# A nanobody on the helices of an Ead/Ea22-like protein

The starting design is a nanobody that lies across a largely helical, acidic surface of its target, an Ead/Ea22-like family protein from Emdodecavirus. Structures and outcomes here are all computed, so experiments might show different effects on binding.

Target sequence: MYSVDERTELLEIIVNQHKDAYGFKPRGEAYVRLTKLSLIELRKEAEYLQAAVERAISDDEEREARAVAKFEQLVAETIELGAGNRETAIRWIIQGEGEDDLEFLEYKFGIPYGYLKKAA

Starting nanobody: QVQLQESGGGLVQAGGSLTLSCAVSGLTSSTKIMGWFRQAPGKEREFVAAILWRLGTTYYTDSVKGRFTISRDNAKNTVFLQMNSLKPEDTAVYYCAAGNSYNVLLITSPSNYDYWGQGTQVTVSS

Here is the predicted structure of the unmutated complex.
Amino acid sequence: MYSVDERTELLEIIVNQHKDAYGFKPRGEAYVRLTKLSLIELRKEAEYLQAAVERAISDDEEREARAVAKFEQLVAETIELGAGNRETAIRWIIQGEGEDDLEFLEYKFGIPYGYLKKAA
Amino acid sequence: QVQLQESGGGLVQAGGSLTLSCAVSGLTSSTKIMGWFRQAPGKEREFVAAILWRLGTTYYTDSVKGRFTISRDNAKNTVFLQMNSLKPEDTAVYYCAAGNSYNVLLITSPSNYDYWGQGTQVTVSS
Repeated sequence: MYSVDERTELLEIIVNQHKDAYGFKPRGEAYVRLTKLSLIELRKEAEYLQAAVERAISDDEEREARAVAKFEQLVAETIELGAGNRETAIRWIIQGEGEDDLEFLEYKFGIPYGYLKKAA
Repeated sequence: QVQLQESGGGLVQAGGSLTLSCAVSGLTSSTKIMGWFRQAPGKEREFVAAILWRLGTTYYTDSVKGRFTISRDNAKNTVFLQMNSLKPEDTAVYYCAAGNSYNVLLITSPSNYDYWGQGTQVTVSS
């Protein structure tokens, strides 16, 4: 951090951390409270919020892993229904959705970006 | 192996614009952050901008706020740096970087980034 005003930089980080961890930036009284904190208190707040951001990311990774597992079960079931192999099963699943935007389908299934291209 | 290749650098007059691109290959699920750094002759490599890969949150050094925008295109595994209102002080070699850590308290530190491109020169003439 290269600013001569560490308080300003910490406040910006904290505001973004709030959005990352909780989905909203602090506003009104919540923001005013932050501007009144000492530098030591701001550093502690940023450390606390960093842990909250990391938890939010970890929770989303777990949700994604569960979505991948669910999608792979659908693939296995589709193979059993007659697709015969993974590549064909994925093609059938994509066709069954009636959507040609693979990125949107990845979002809909909750699976990682690029998953359907790589798997197909 | 994550590999990064920058493009889009060049010579531009002050006040002009350039868009830098960083093509990313070998991207893994462990990649948490992408960023741009720059290095002028005789100076240390300095932070310009970063984006948290999963959350999309962006960070900028003060001297580029309002002029530069970092963005990504997940479909092509590409990170961009749109540079507007360029100044001679922006002259530097620009590096794309990727890291496996999402600790934003270390976002400006080069040691927080595990992979680096070879750099692209941006020269802003007055």

Numbering runs sequentially along each chain, without an antibody scheme. The nanobody's K32, in CDR1, forms a salt bridge with target E61. In CDR2, R54 pairs with target D60 and E64, L55 lies against D20 and I57, T57 hydrogen-bonds to D20, and Y59 rests on N16. In CDR3, the backbones of Y102 and V104 hydrogen-bond to target Q50, while L105 covers A46 and E47. The framework adds a salt bridge from K65 to target E12, and its N74 and A75 meet target Y113.

Each candidate carries mutations in the nanobody and is compared with the parent, the best design so far.

## CDR2 and CDR3 along the target helices

With R54F/N103Y, the modelled interaction gets weaker. The candidate has no reliable placement on the target, so only the parent's contacts can guide an explanation. Phenylalanine cannot reproduce R54's salt bridges to target D60 and E64, while N103 only grazes Q50 and E54. Lost charge pairing is a plausible cause, though the new tyrosine may also matter.

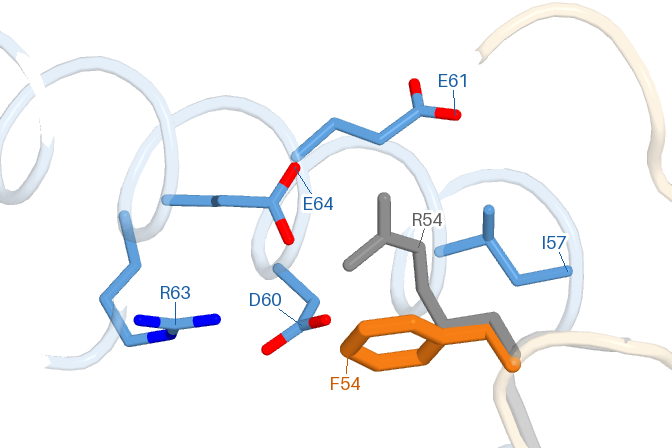
R54F, overlaid on the parent's pose near target D60, E61 and E64, with the old side chain gray, the new one orange and target residues blue. Throughout, dashed lines are the polar contacts of just the one model drawn; the text goes by what most predictions agree on, which may be fewer bonds.

K32R/V104S also comes out behind in the prediction, and its position on the target is uncertain. Arginine keeps the charge that pairs with target E61 but changes its reach and shape. Serine gives up the branched, nonpolar side chain that V104 sets against target Q17. Either change could be responsible.

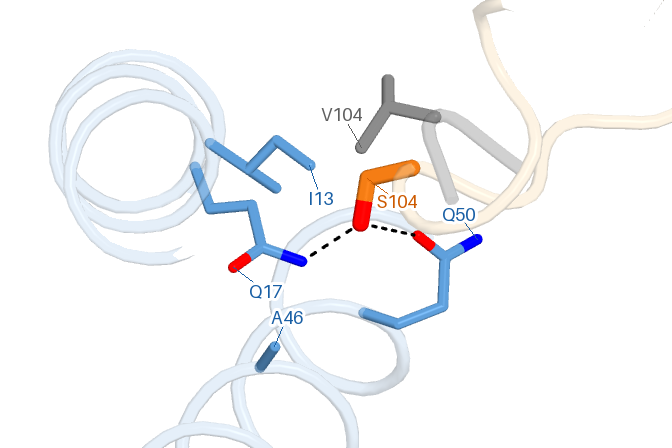
V104S beside target I13, Q17, A46 and Q50.

The modelled interface deteriorates with L55G/L105S, which finds no dependable pose. In the parent, these leucines cover target D20 and I57 on one side and A46 and E47 on the other. Glycine and serine are much smaller and probably leave those surfaces exposed.

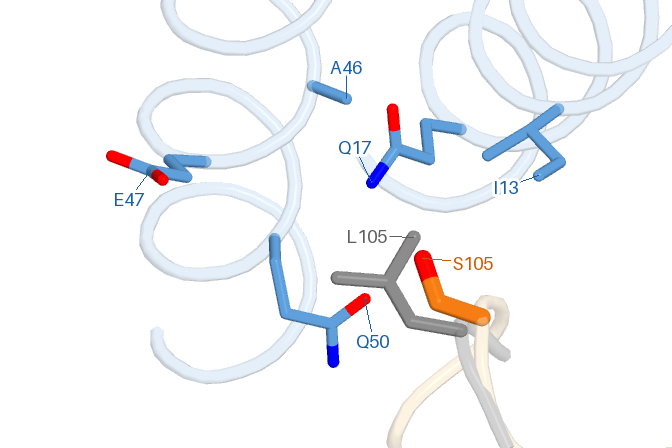
L105S near target A46, E47 and Q50.

For L52I/R54I, the predicted interaction is weaker and the docking unresolved. L52 hardly reaches target D20, and isoleucine mainly moves its branch point. Removing R54's positive charge from between target D60 and E64 seems the likelier cost.

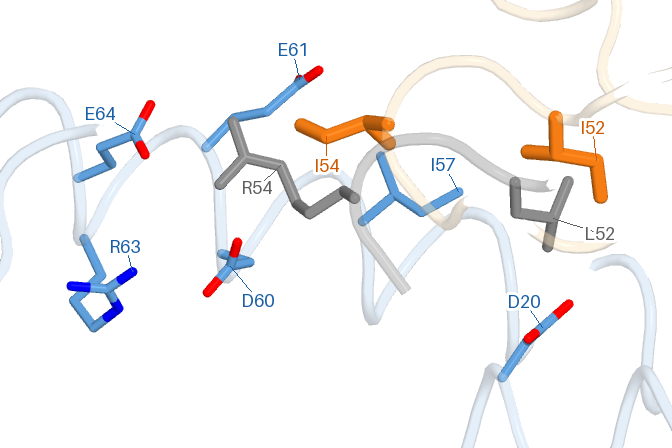
R54I and L52I with target D20, D60, E61 and E64.

N103T/T108K falls behind the parent in the prediction, again without a trustworthy pose. N103 merely brushes target Q50 and E54, and T108 has no lasting contact, so the contacts do not explain the loss. These residues might help shape CDR3.

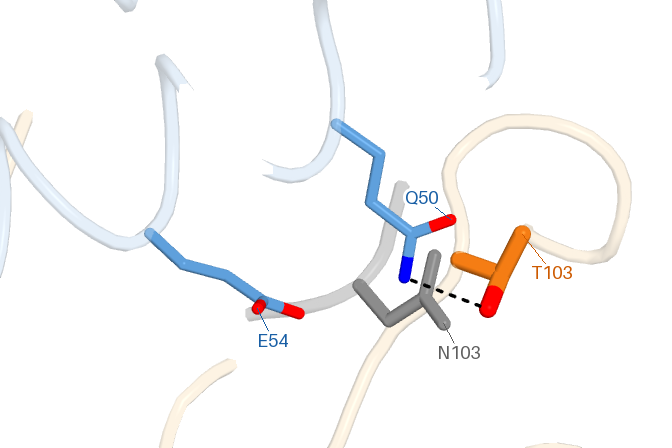
N103T next to target Q50 and E54.

T57V/N103T weakens the modelled interaction and leaves the binding position unclear. Valine resembles threonine in shape but lacks the hydroxyl, which probably supplies T57's hydrogen bond to target D20. Because N103T also appears in the previous candidate, the loss cannot be assigned to valine alone.

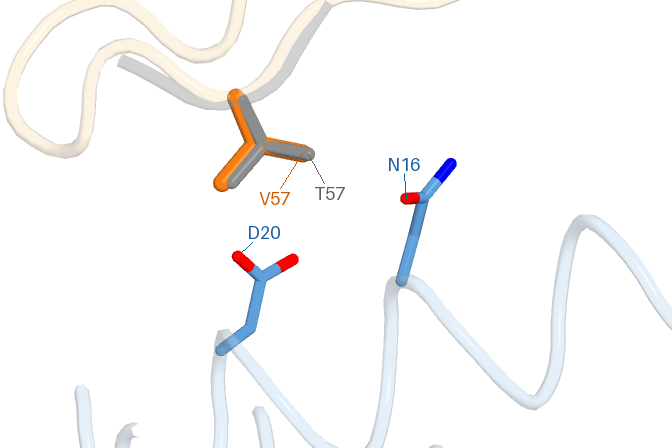
T57V, superimposed on the parent's pose, near target N16 and D20.

## The surface around target E9 and I13

With I107R/D114N, the modelled interaction gets much stronger. Neither original residue holds a steady contact with the target. R107 now forms a salt bridge with target E9 and lies against I13, a pairing that suits arginine's charged tip and nonpolar stem. The nanobody's Y59 and L105 also gain contact with I13, and its D62 meets target V4.

N114 stays off the interface, although removing a negative charge may help near an acidic target. The contacts point to R107, but the two mutations are not tested separately. This candidate becomes the parent, and both are carried forward.

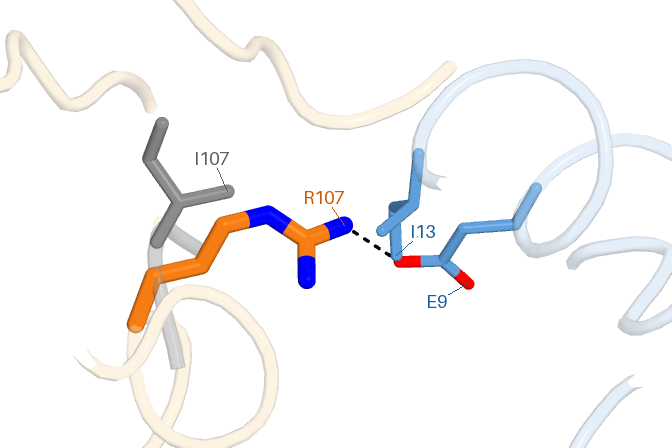
I107R with target E9 and I13.

## The acidic patch and the surface around target Q50

R54L/Y102V comes out far behind the new parent in the prediction and cannot be placed with confidence. In the parent, R54 hydrogen-bonds to the backbone of target D60 as well as pairing with D60 and E64. A leucine side chain can do neither. Valine also replaces the Y102 ring that rests on target I57, with a branch close to the backbone that bonds to Q50.

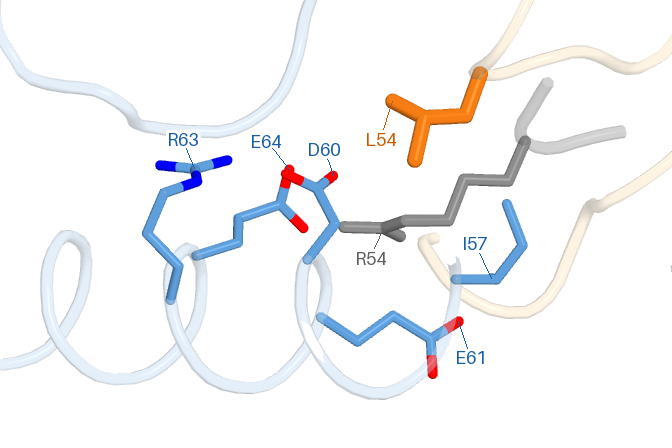
R54L among target I57, D60, E61 and E64.

L55V/L105Y leaves the modelled interaction about the same. V55 still touches target D20 and I57. Y105 keeps I13 and A46 and trades E47 for L10, so this site can accommodate an aromatic ring. Elsewhere, R54 gains contact with target I57, while T57 loses its packing on D20 and V104 its packing on Q17. The gains and losses may cancel, and the parent is retained.

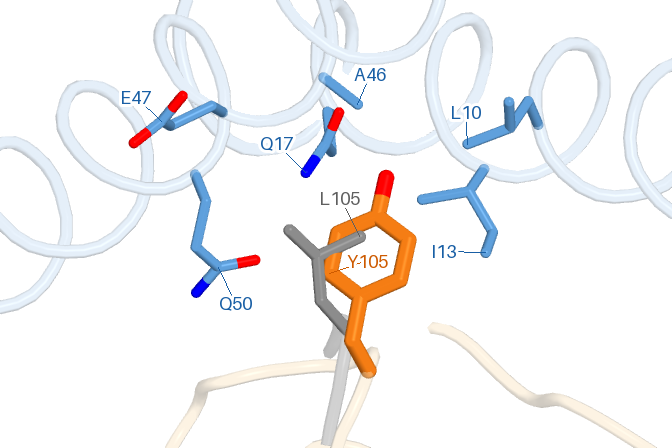
L105Y near target L10, I13, A46 and E47.

The modelled interface deteriorates sharply with Y59R/V104M, and no convincing pose emerges. Y59 lays a flat ring against target I13 and N16, and V104 fits compactly against Q17. Both replacements are long and flexible and may fit these spots poorly. An acidic target evidently does not guarantee a gain from every added arginine.

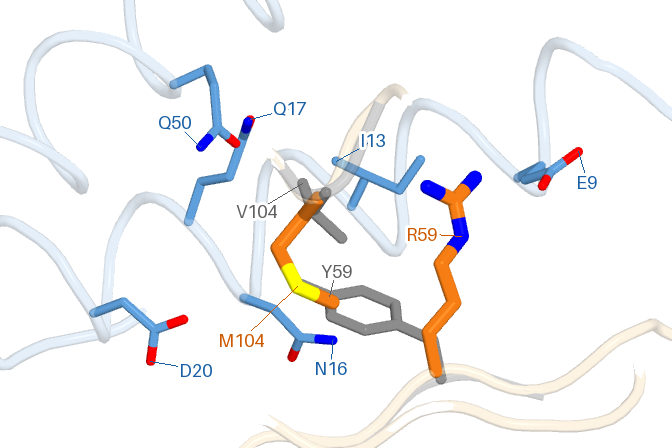
Y59R and V104M, placed on the parent's pose, with target I13, N16, Q17 and Q50.

For R54M/Y59F, the predicted interaction is much weaker, with the nanobody's placement in doubt. Methionine offers length but no charge for target D60 and E64. Phenylalanine keeps the ring that faces I13 and N16 and drops only the hydroxyl. That makes R54M the more obvious suspect, without clearing Y59F.

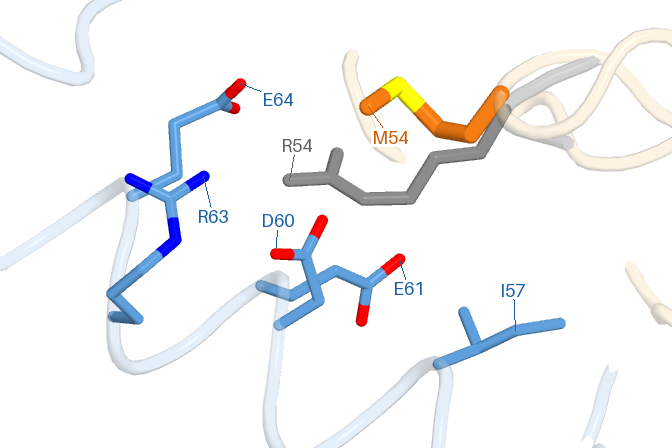
R54M, shown on the parent's pose, near target D60, E61 and E64.

R54K/L105N also lands far behind in the prediction, without a settled pose. Lysine preserves the positive charge, but it lacks arginine's broad, forked tip for engaging several acceptors at once. Asparagine puts a polar amide where L105 covers target I13, A46 and E47. Charge alone may be insufficient at position 54, or the lost leucine may account for the result.

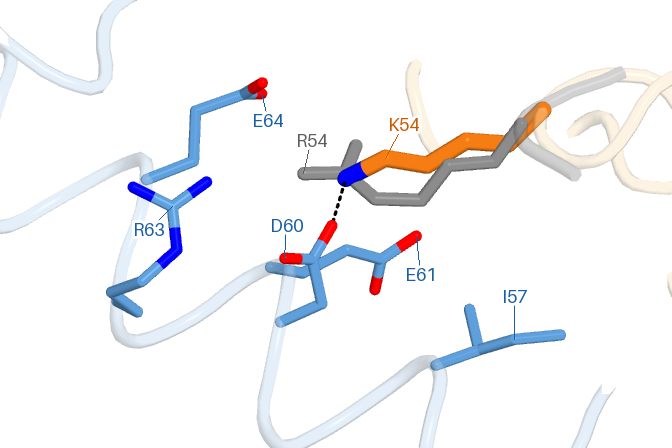
R54K beside target D60, E61 and E64.

N103Y/V104N makes the modelled interaction much weaker and gives no reliable docking. In this parent, N103 lies against target Q50, and V104 bonds to Q50 through its backbone while touching Q17. A bulky ring followed by a polar side chain could disturb this stretch of CDR3. Backbone bonds can depend on side chains, because side chains influence the loop's shape.

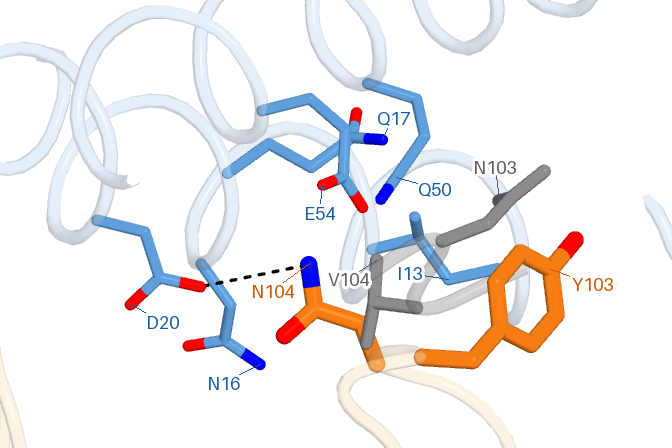
V104N and N103Y with target Q17, Q50 and E54.

T31V/Y102N comes out ahead in the prediction. N102 keeps both the backbone hydrogen bond to target Q50 and the contact with I57, so the aromatic ring is dispensable here. Position 31 has no steady target contact before or after. These contacts leave the gain unexplained, and neither mutation can take the credit alone. Both are carried forward in the new parent.

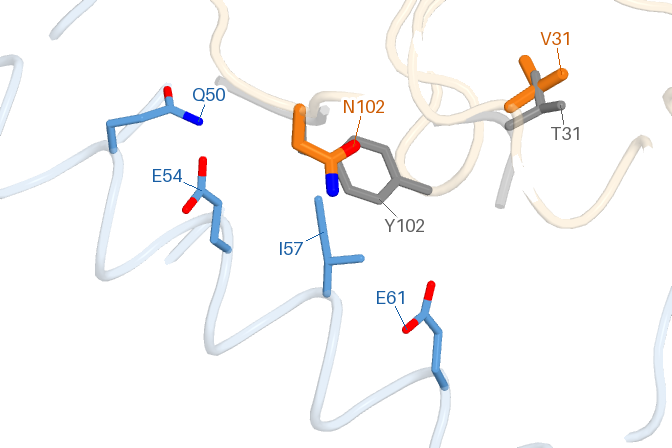
Y102N and T31V, with target Q50, E54, I57 and E61.

## Around target D20 and Q17

With T57K/V104Y, the modelled interface deteriorates greatly and the pose becomes uncertain. T57 sits against target N16 and D20 and hydrogen-bonds to D20. Lysine could in principle pair with that aspartate, but it may be too long for so close a site. Tyrosine meanwhile adds considerable bulk at position 104, whose backbone bonds to target Q50.

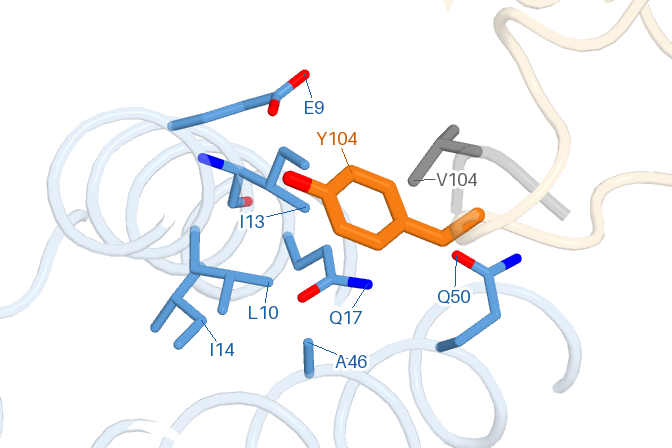
V104Y, overlaid on the parent's pose, near target I13, Q17, A46 and Q50.

L55K/T58I makes little difference to the modelled interaction. K55 keeps leucine's contacts with target D20 and I57, adding a hydrogen bond to the D20 backbone and a salt bridge to D60. However, R54 loses its own bridge to D60, along with its unfavorable closeness to target R63, and T57 no longer packs against D20. Position 58 only skims target N16 either way. One salt bridge appears to substitute for another, and the parent stays.

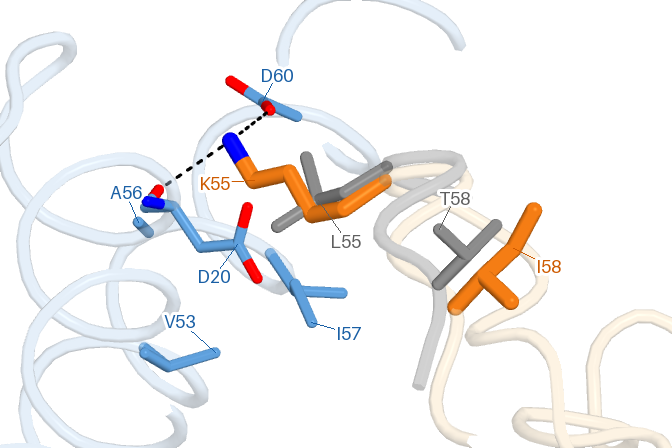
L55K and T58I with target D20, I57 and D60.

V104Y/L105T comes out far behind in the prediction. Y104 keeps the backbone bond to target Q50, reaches I13, Q17 and V53, and hydrogen-bonds to D20. Yet T105 only grazes I13 and no longer covers A46 or E47. The nanobody's Y59 also loses I13, and T57 loses its packing on D20. The large ring may unsettle its neighbors while threonine leaves a gap, so new contacts at one residue need not improve the whole interface.

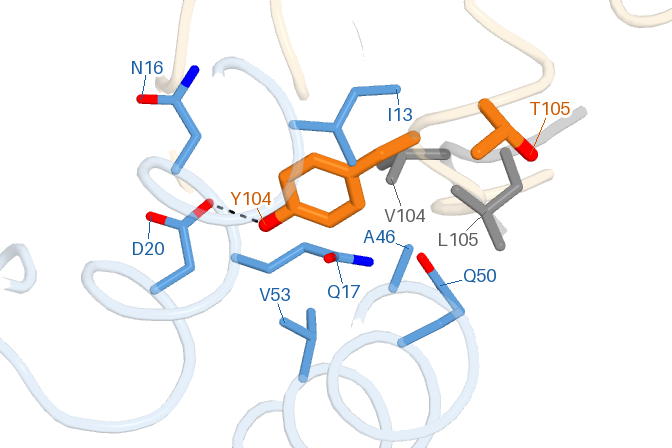
V104Y and L105T near target I13, Q17, D20, A46 and V53.

The modelled interaction is much weaker with L52F/Y59N, for which no firm placement is found. Asparagine removes the ring that covers target I13 and N16. Phenylalanine enlarges a residue that scarcely touches D20 and might crowd CDR2.

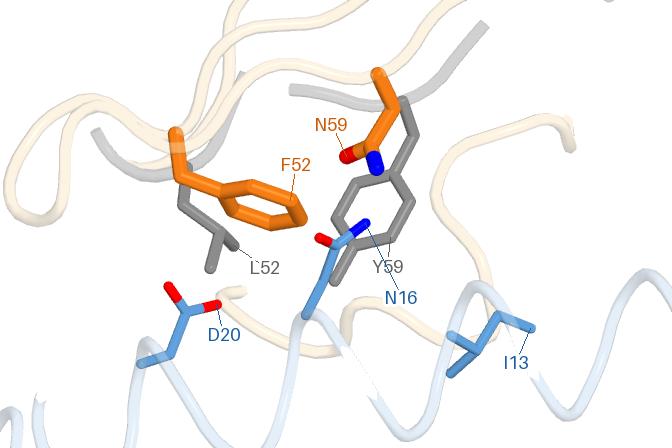
Y59N and L52F with target I13, N16 and D20.

## The whole interface

The best design carries T31V/Y102N/I107R/D114N. It comes out far ahead of the start in the prediction, although confidence in its modelled interface is only moderate.

Final nanobody: QVQLQESGGGLVQAGGSLTLSCAVSGLTSSVKIMGWFRQAPGKEREFVAAILWRLGTTYYTDSVKGRFTISRDNAKNTVFLQMNSLKPEDTAVYYCAAGNSNNVLLRTSPSNYNYWGQGTQVTVSS

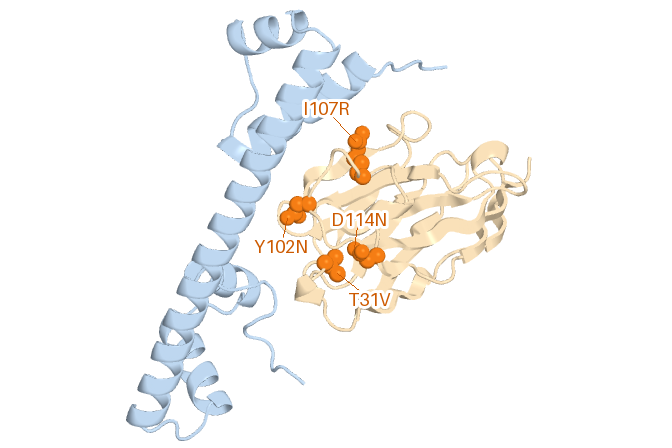
The final complex, with the target pale blue, the nanobody pale orange and the side chains that differ from the start as orange spheres.

Since every candidate changes two residues, preferences at single positions remain inferences. The predictions favor positive charges placed where they can reach the target's acids: R107 at E9, R54 at D60 and E64, K32 at E61 and K65 at E12. Every candidate that replaces R54, even with lysine, falls behind.

They also favor covering target I13, which the nanobody's Y59, L105 and R107 do together. Position 105 seems to need a sizeable hydrophobic or aromatic side chain, and position 59 does best as tyrosine. Position 55 tolerates leucine, valine or lysine against target D20 and I57, while the short, hydrogen-bonding T57 suits D20. At target Q50, the favored arrangement is N102, N103 and a compact V104, with the backbones of 102 and 104 supplying hydrogen bonds.

The changes to avoid, on these predictions, are replacing R54, T57, Y59 or V104, shrinking position 55 to glycine, putting a small polar residue at 105, and adding contacts at the expense of those already in place.